Student: Which surface does this minibinder cover on its target, a VOC family protein from a Dehalococcoidia bacterium?

The target is: MPHHTEFYPMPMFPTLSVLDIGVSASWYTEQVGFSRVFAIPGTGGEVALEHLSWNKYADLLLVPETSAPYPVQAKGKGISLSFLAQTETIDDMAARLEANGVEIAEGPVNRPWNTRDIVIIDPDGFRLIFFEPIDISRTFEDVIEQSSGQR

The starting binder is: GKRKYKYPFADPIEDANGNELEPLDDIEVEEDEDTGTRKATITLAETDKDGNTSERKLELEEKR

Structure prediction before any mutation:
Amino acid sequence: MPHHTEFYPMPMFPTLSVLDIGVSASWYTEQVGFSRVFAIPGTGGEVALEHLSWNKYADLLLVPETSAPYPVQAKGKGISLSFLAQTETIDDMAARLEANGVEIAEGPVNRPWNTRDIVIIDPDGFRLIFFEPIDISRTFEDVIEQSSGQR
Amino acid sequence: GKRKYKYPFADPIEDANGNELEPLDDIEVEEDEDTGTRKATITLAETDKDGNTSERKLELEEKR
């Protein structure tokens, strides 16, 4: 029986400031499929920080939006968060998300860098990309065959 | 399995009441692979608006 504790370094983790941490945590876990790692309750019992995980080393934190007055249009501007889809295909994920009431903002689509992607927007407007590598042996030959078969 | 998360926070976490929360050690999470239950142990320093600091140890449970 192992007695050692795994140390989990956090080499990179976005922290998202959200309007309603309960709504966001539920959306990420129940509708999208993130796992809850833990939450830190504040002194009044409300959540002060939520730690979510998509996969090992693919973690994000949610915190309540603080008193700093930022325009809504500036939230996450110029940033997208990309996550590797490992447990299902992008097409299956898109179908699952739509069944859960999550709008697919873009895709599924094949990108020139050999991924198949979908884009969704979280409740606060943060842009999330989920992707899988294209099976190059199969996809490349299909594309070449179609072009050569133009034949 | 048991995992310790290291959070290199530069600033304390602020709760809705304006109290500052600071993890004093790595956050320990244990997962029961048979049930999917996760248990987290967190030791926090809590500083109220008057500057009084106390410690609070939390044991949290999450399923799946």
């Amino acid at each position: 029986m192992p007695h050692h504790t795994e140390f989990y370094p956090m080499p990179m983790f976005p922290t998202l400031s959200v309007l309603d941490i309960g709504v966001s945590a539920s959306w990420y876990t129940e509708q999208v499929g993130f796992s809850r790692v833990f939450a830190i309750p504040g002194t009044g019992g409300e959540v002060a920080l939520e730690h979510l995980s998509w996969n090992k080393y693919a973690d994000l934190l949610l915190v309540p939006e603080t008193s700093a007055p930022y325009p809504v249009q500036a939230k996450g501007k110029g940033i997208s968060l990309s996550f590797l889809a490992q447990t299902e295909t992008i097409d299956d994920m898109a179908a699952r998300l739509e069944a859960n009431g999550v709008e697919i903002a873009e895709g599924p689509v094949n990108r020139p860098w050999n991924t198949r992607d979908i884009v969704i927007i979280d409740p606060d407007g943060f842009r999330l990309i989920f992707f899988e590598p294209i099976d190059i042996s199969r996809t490349f030959e299909d594309v070449i065959e179609q072009s050569s078969g133009q034949r | 399995g048991k995992r310790k998360y290291k959070y290199p926070f530069a600033d304390p976490i602020e709760d809705a009441n304006g109290n500052e929360l600071e993890p004093l050690d790595d956050i320990e999470v244990e997962e029961d692979e048979d049930t999917g239950t996760r248990k987290a142990t967190i030791t926090l320093a809590e500083t109220d608006k008057d500057g009084n600091t106390s410690e609070r140890k939390l044991e949290l449970e999450e399923k799946r």

Tutor: It covers the target's N-terminal stretch, the strands around Phe38 and Leu49, and the loop carrying Thr43. All structures here are computed, and every change in binding is a prediction rather than a measurement. Each mutant is built on and compared with the incumbent, the best design so far.

Student: What happens with binder Lys4 to Ile?

Tutor: Predicted affinity is essentially unchanged, so the incumbent stays. Either residue, in the first strand, lies against target Thr5 and Phe7 and forms backbone hydrogen bonds with target Glu6 and Tyr8. Those bonds need no particular side chain, which may explain the tolerance.

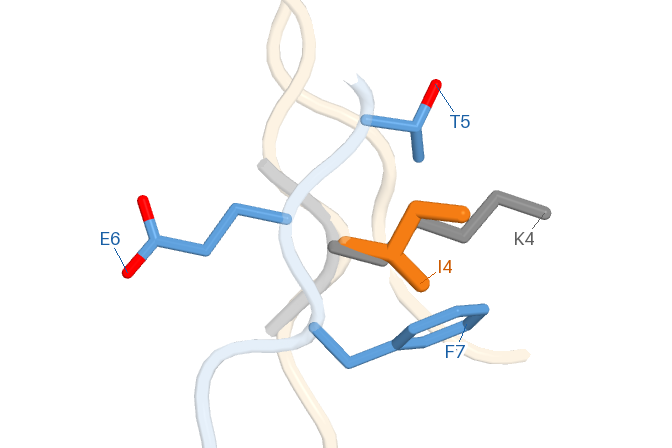
Binder Lys4 to Ile beside target Thr5, Glu6 and Phe7, with the old side chain gray, the new one orange and target residues blue. These views use one predicted model apiece and draw its polar contacts as dashes; the description keeps to bonds found in a majority of the models.

Student: How about binder Glu28 to His with Arg56 to Ile?

Tutor: Computed binding goes down sharply, and no reliable complex emerges. Binder Arg56, in the sixth strand, hydrogen-bonds to the backbone of target Pro41, which an isoleucine side chain cannot do. Binder Glu28 has no lasting target contact, but its substitution could also matter.

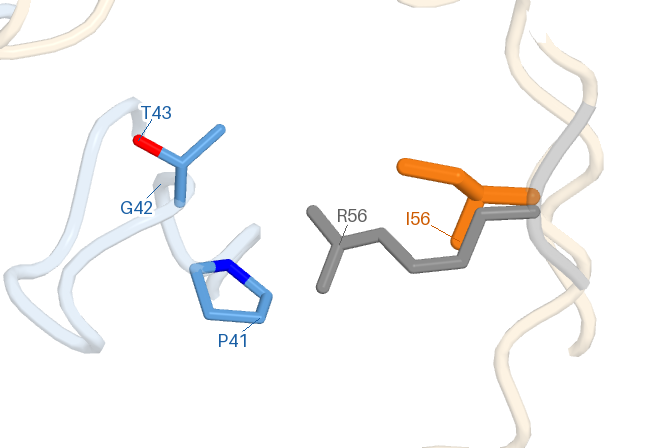
Binder Arg56 to Ile near target Pro41, Gly42 and Thr43.

Student: And binder Val29 to Asp with Glu62 to Leu?

Tutor: The pair is predicted to diminish binding greatly, leaving the binder's placement uncertain. Binder Val29 grazes target Val37 and Phe38, while binder Glu62 brushes target Arg36. A charge beside hydrophobic residues, or a lost acid beside arginine, could each be costly.

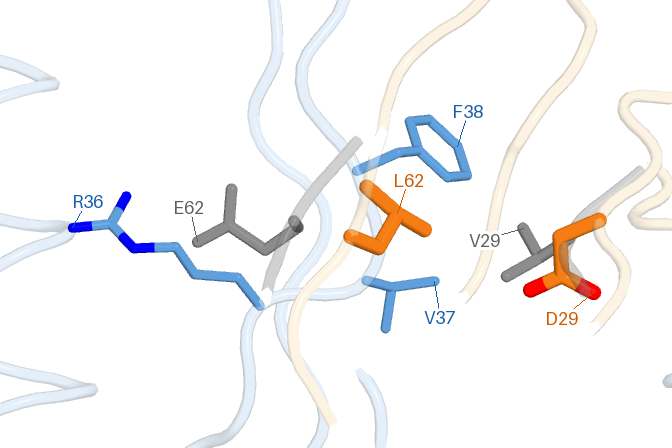
Binder Glu62 to Leu and Val29 to Asp near target Arg36, Val37 and Phe38.

Student: What of binder Ile13 to Gln with Leu44 to Ile?

Tutor: Predicted affinity is far lower, with no trustworthy arrangement. Binder Ile13, in the second strand, rests on target Ala48 and Leu49, and binder Leu44 meets target Ile40. Polar glutamine probably suits that greasy patch poorly, though the altered branching at binder position 44 may contribute.

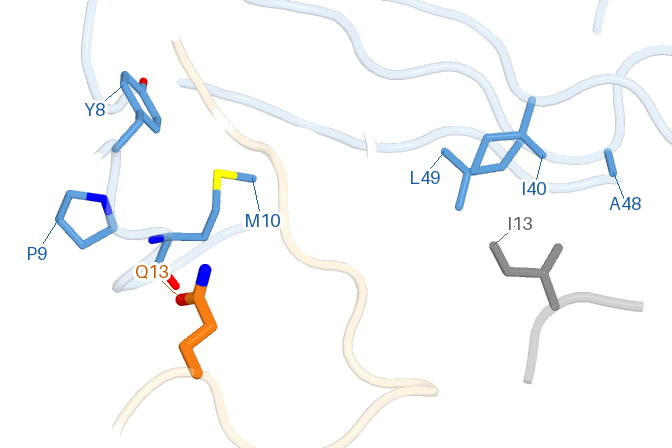
Binder Ile13 to Gln, overlaid on the earlier pose, near target Ile40, Ala48 and Leu49.

Student: What does binder Ala10 to Ile with Asp26 to Ser do?

Tutor: It is predicted to boost binding, and this mutant becomes the incumbent. In a binder loop, Ile10 reaches target Leu49, where alanine had no stable contact. Binder Ser26 gives up the aspartate's glancing touch on target Phe7. The first strand also resettles: binder Lys2 loses contacts, while binder Tyr5 meets target Glu6 and hydrogen-bonds to target Lys56. Added hydrophobic contact plausibly helps, but neither substitution can take sole credit.

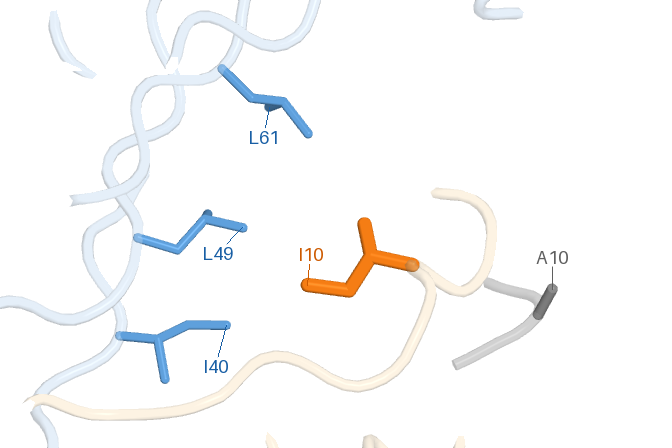
Binder Ala10 to Ile near target Ile40, Leu49 and Leu61.

Student: What about binder Lys6 to Tyr?

Tutor: Computed binding goes down steeply. Binder Lys6 now touches target Thr5 and pairs through its backbone with target Glu6 and Tyr8. Of these, tyrosine keeps only the Tyr8 bond, and binder Tyr5 loses target Glu6 and Lys56. The ring seems to disturb how the strands align.

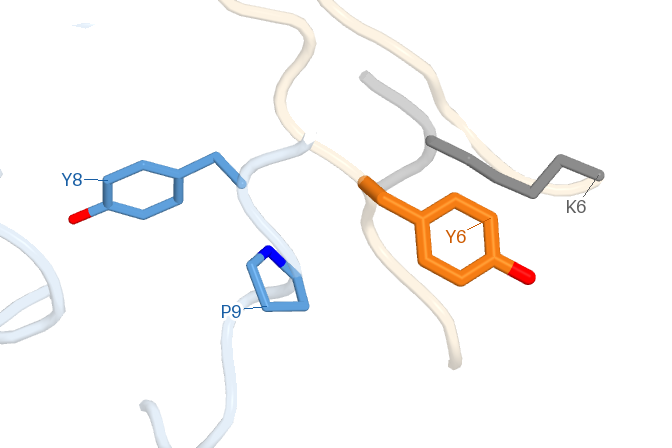
Binder Lys6 to Tyr beside target Tyr8 and Pro9.

Student: And binder Arg38 to Tyr with Glu62 to Gln?

Tutor: Predicted affinity is much lower. Binder Arg38, in the fifth strand, hydrogen-bonds to target Ser35 and the backbone of target Arg36; tyrosine loses both bonds but still touches target Val37. Binder Gln62 moves from target Arg36 to Phe38 and Ala39, bonding to the latter's backbone, and binder Tyr5 loses target Lys56. The missing arginine bonds are a plausible cause.

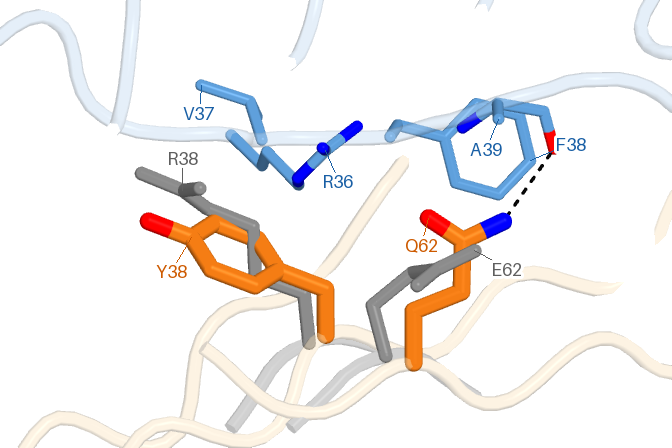
Binder Glu62 to Gln and Arg38 to Tyr along target Arg36, Val37, Phe38 and Ala39.

Student: How does binder Lys6 to Tyr fare alongside Asp50 to Glu?

Tutor: Computed binding again goes down heavily. Binder Tyr6 touches target Phe7 instead of Thr5, and both its backbone bond to target Glu6 and the bond from binder Tyr5 to target Lys56 disappear. Neither acid at binder position 50 engages the target steadily, so the tyrosine probably accounts for the drop.

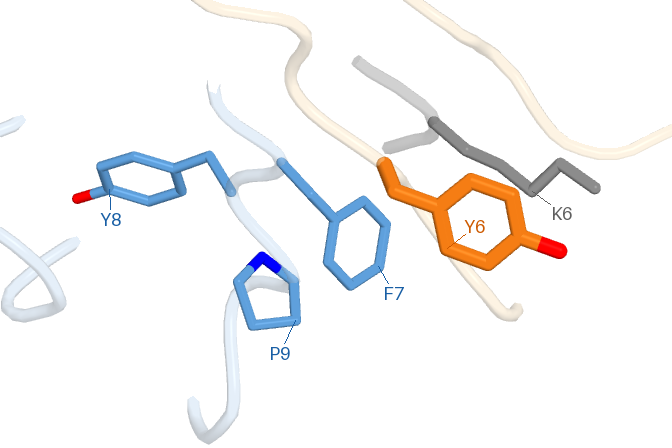
Binder Lys6 to Tyr beside target Phe7, Tyr8 and Pro9.

Student: What happens with binder Pro8 to Arg and Ile13 to Met?

Tutor: They are predicted to diminish binding. Binder Pro8 nestles against target Phe7 and Met10, which arginine only skims, and binder Tyr5 loses its hydrogen bond to target Lys56. Binder Met13 keeps the isoleucine's contacts with target Ile40, Ala48 and Leu49. Losing proline's compact, rigid ring may matter more, though methionine is not cleared.

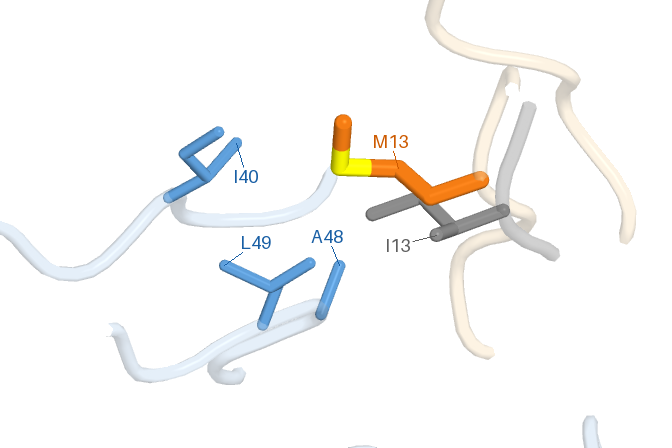
Binder Ile13 to Met beside target Ile40, Ala48 and Leu49.

Student: And binder Glu62 to Gln alone?

Tutor: Computed binding holds about level, and the incumbent stays. Glutamine still lies against target Arg36 and removes a like charge near target Glu50, perhaps trading attraction to one for relief from the other. This points to binder Arg38 to Tyr as the costly half of that earlier pair.

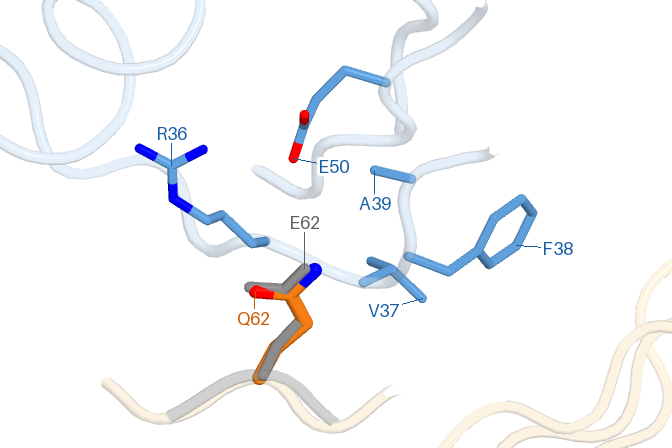
Binder Glu62 to Gln near target Arg36, Phe38, Ala39 and Glu50.

Student: What about binder Glu46 to Ile?

Tutor: Predicted affinity is higher, making this the incumbent. Glutamate in the fifth strand hardly reaches target Thr43, whereas isoleucine sits against it. A branched hydrophobic side chain likely suits threonine's methyl group, and it also favors strand structure.

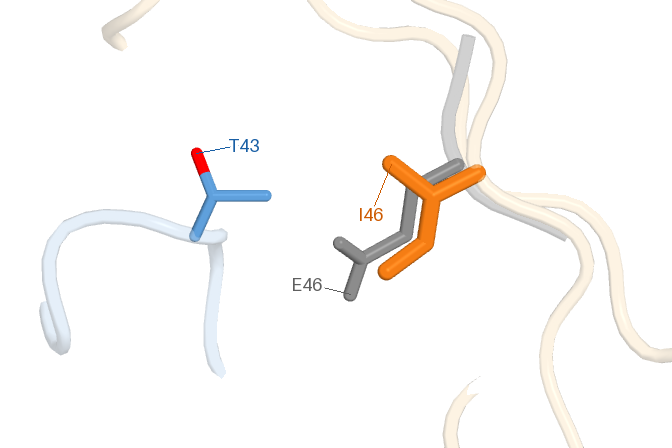
Binder Glu46 to Ile beside target Thr43.

Student: How about binder Ile13 to Gly with Ala16 to Tyr?

Tutor: Computed binding goes down drastically, with no dependable complex. Glycine removes the side chain covering target Ile40, Ala48 and Leu49 and may loosen the strand. Binder Ala16 touches target Glu46 and bonds to it through the binder's backbone, so a bulky ring there might also interfere.

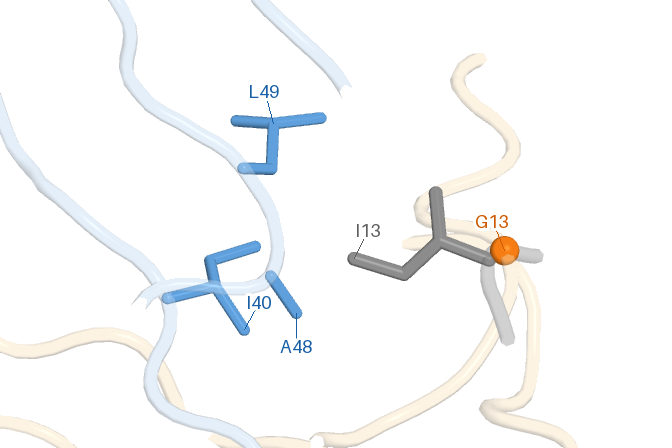
Binder Ile13 to Gly, overlaid on the earlier pose, near target Ile40, Ala48 and Leu49.

Student: And binder Asn19 to Asp with Glu62 to Gln?

Tutor: Predicted affinity scarcely moves, so neither is kept. Binder Asp19, like asparagine, touches and hydrogen-bonds to target Thr43, and either can accept a bond from a hydroxyl. The binder shifts, its Gln62 leaving target Arg36 for Phe38 and Ala39 and its Tyr5 losing the bond to target Lys56. Losing that bond is evidently not always costly.

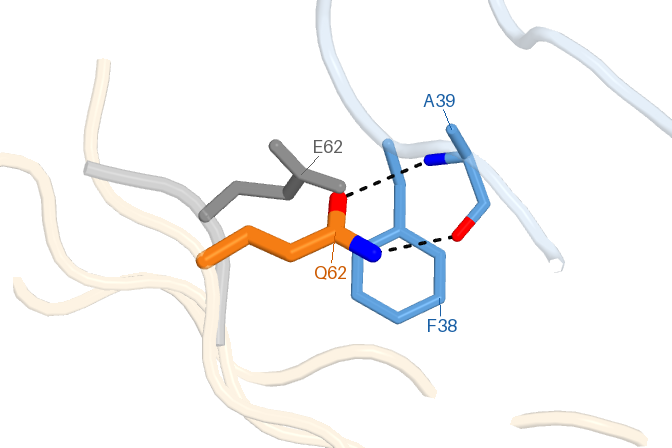
Binder Glu62 to Gln beside target Phe38 and Ala39.

Student: What if binder Lys6 to Tyr joins Arg38 to Tyr?

Tutor: Predicted affinity is lower, and the binder shifts position. Binder Tyr6 again lacks the backbone bond to target Glu6. Binder Tyr38 loses target Ser35 but here keeps a bond to the backbone of target Arg36. The contacts do not fully explain why the drop is milder than in earlier mutants carrying either tyrosine.

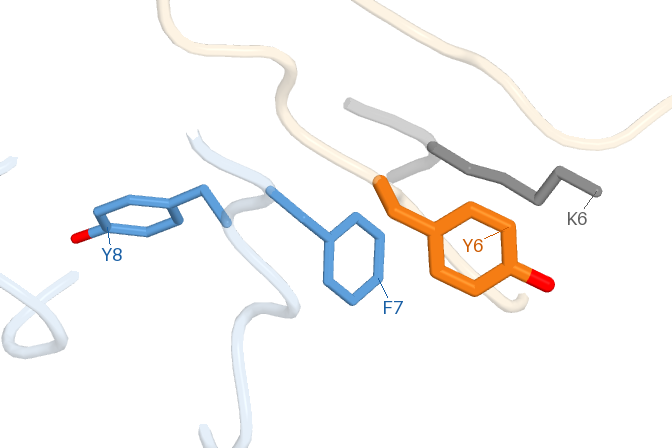
Binder Lys6 to Tyr beside target Phe7 and Tyr8.

Student: What of binder Leu21 to Val with Arg64 to Asn?

Tutor: These are predicted to diminish binding severely, leaving no convincing placement. Binder Leu21, in the third strand, lightly touches target Ile40, Pro41, Gly42 and Ala48, and the binder's terminal Arg64 leans on target Ser35. Both side chains get shorter, but such modest contacts do not explain so large a loss.

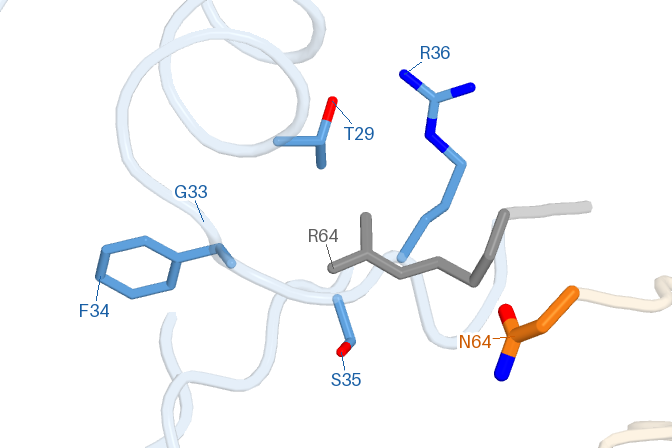
Binder Arg64 to Asn near target Phe34, Ser35 and Arg36.

Student: And binder Ala16 to Arg with Arg64 to Tyr?

Tutor: Computed binding goes up, and this mutant takes over as incumbent. Binder Arg16 keeps the alanine's contact and backbone bond with target Glu46, while binder Tyr64 only grazes target Ser35 and Arg36. A positive charge near that glutamate might help, as might removing one near target Arg36, but no new salt bridge appears and the effects cannot be separated.

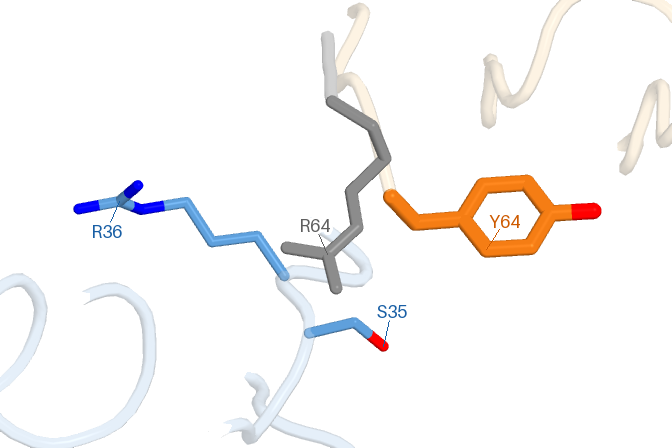
Binder Arg64 to Tyr near target Ser35 and Arg36.

Student: What about binder Arg38 to Gln with Leu58 to Pro?

Tutor: Predicted affinity is far lower. Binder Gln38 loses the hydrogen bonds to target Ser35 and Arg36 and hardly reaches target Val37. Binder Pro58 still meets target Pro41, but proline lacks a backbone NH and may distort the sixth strand. Either could be responsible.

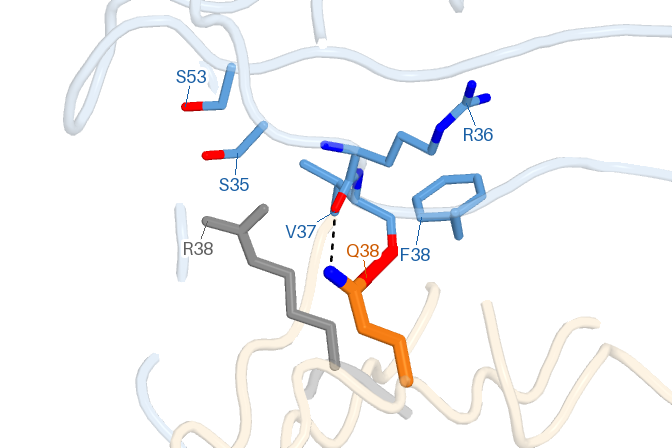
Binder Arg38 to Gln near target Ser35, Arg36, Val37 and Phe38.

Student: Which design comes out best overall?

Tutor: The one carrying binder Ile10, Arg16, Ser26, Ile46 and Tyr64. Its predicted affinity is far higher than the starting design's, and its interface is modelled with confidence.

Its sequence is: GKRKYKYPFIDPIEDRNGNELEPLDSIEVEEDEDTGTRKATITLAITDKDGNTSERKLELEEKY

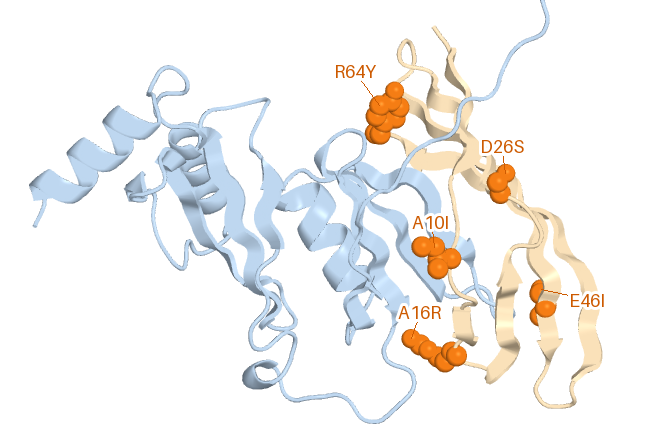
The final complex, with the target pale blue, the binder pale orange and side chains that differ from the start as orange spheres.

Student: So what does this target want from a binder?

Tutor: The predictions favor a strand paired with target Glu6 and Tyr8, with lysine over tyrosine at binder position 6 and proline at 8. They favor hydrophobic cover for target Phe38, Ile40 and Leu49, supplied by binder Phe9, Ile13, Ile27 and Ile42. Binder Ile10 adds to this, though it ends up against target Phe13.

At target Thr43, they favor hydrogen-bonding side chains at binder positions 15, 17 and 19, with isoleucine at 46. Arginine is preferred at binder position 38, for target Ser35 and Arg36, and fits at 16, beside target Glu46. Binder positions 4, 19 and 62 tolerate the isoleucine, aspartate and glutamine tried there, respectively.

The clearest thing to avoid is tyrosine at binder position 6. On evidence from paired substitutions, the predictions also disfavor replacing binder Arg38, putting a polar residue or glycine at 13, and introducing proline into the strand at 58.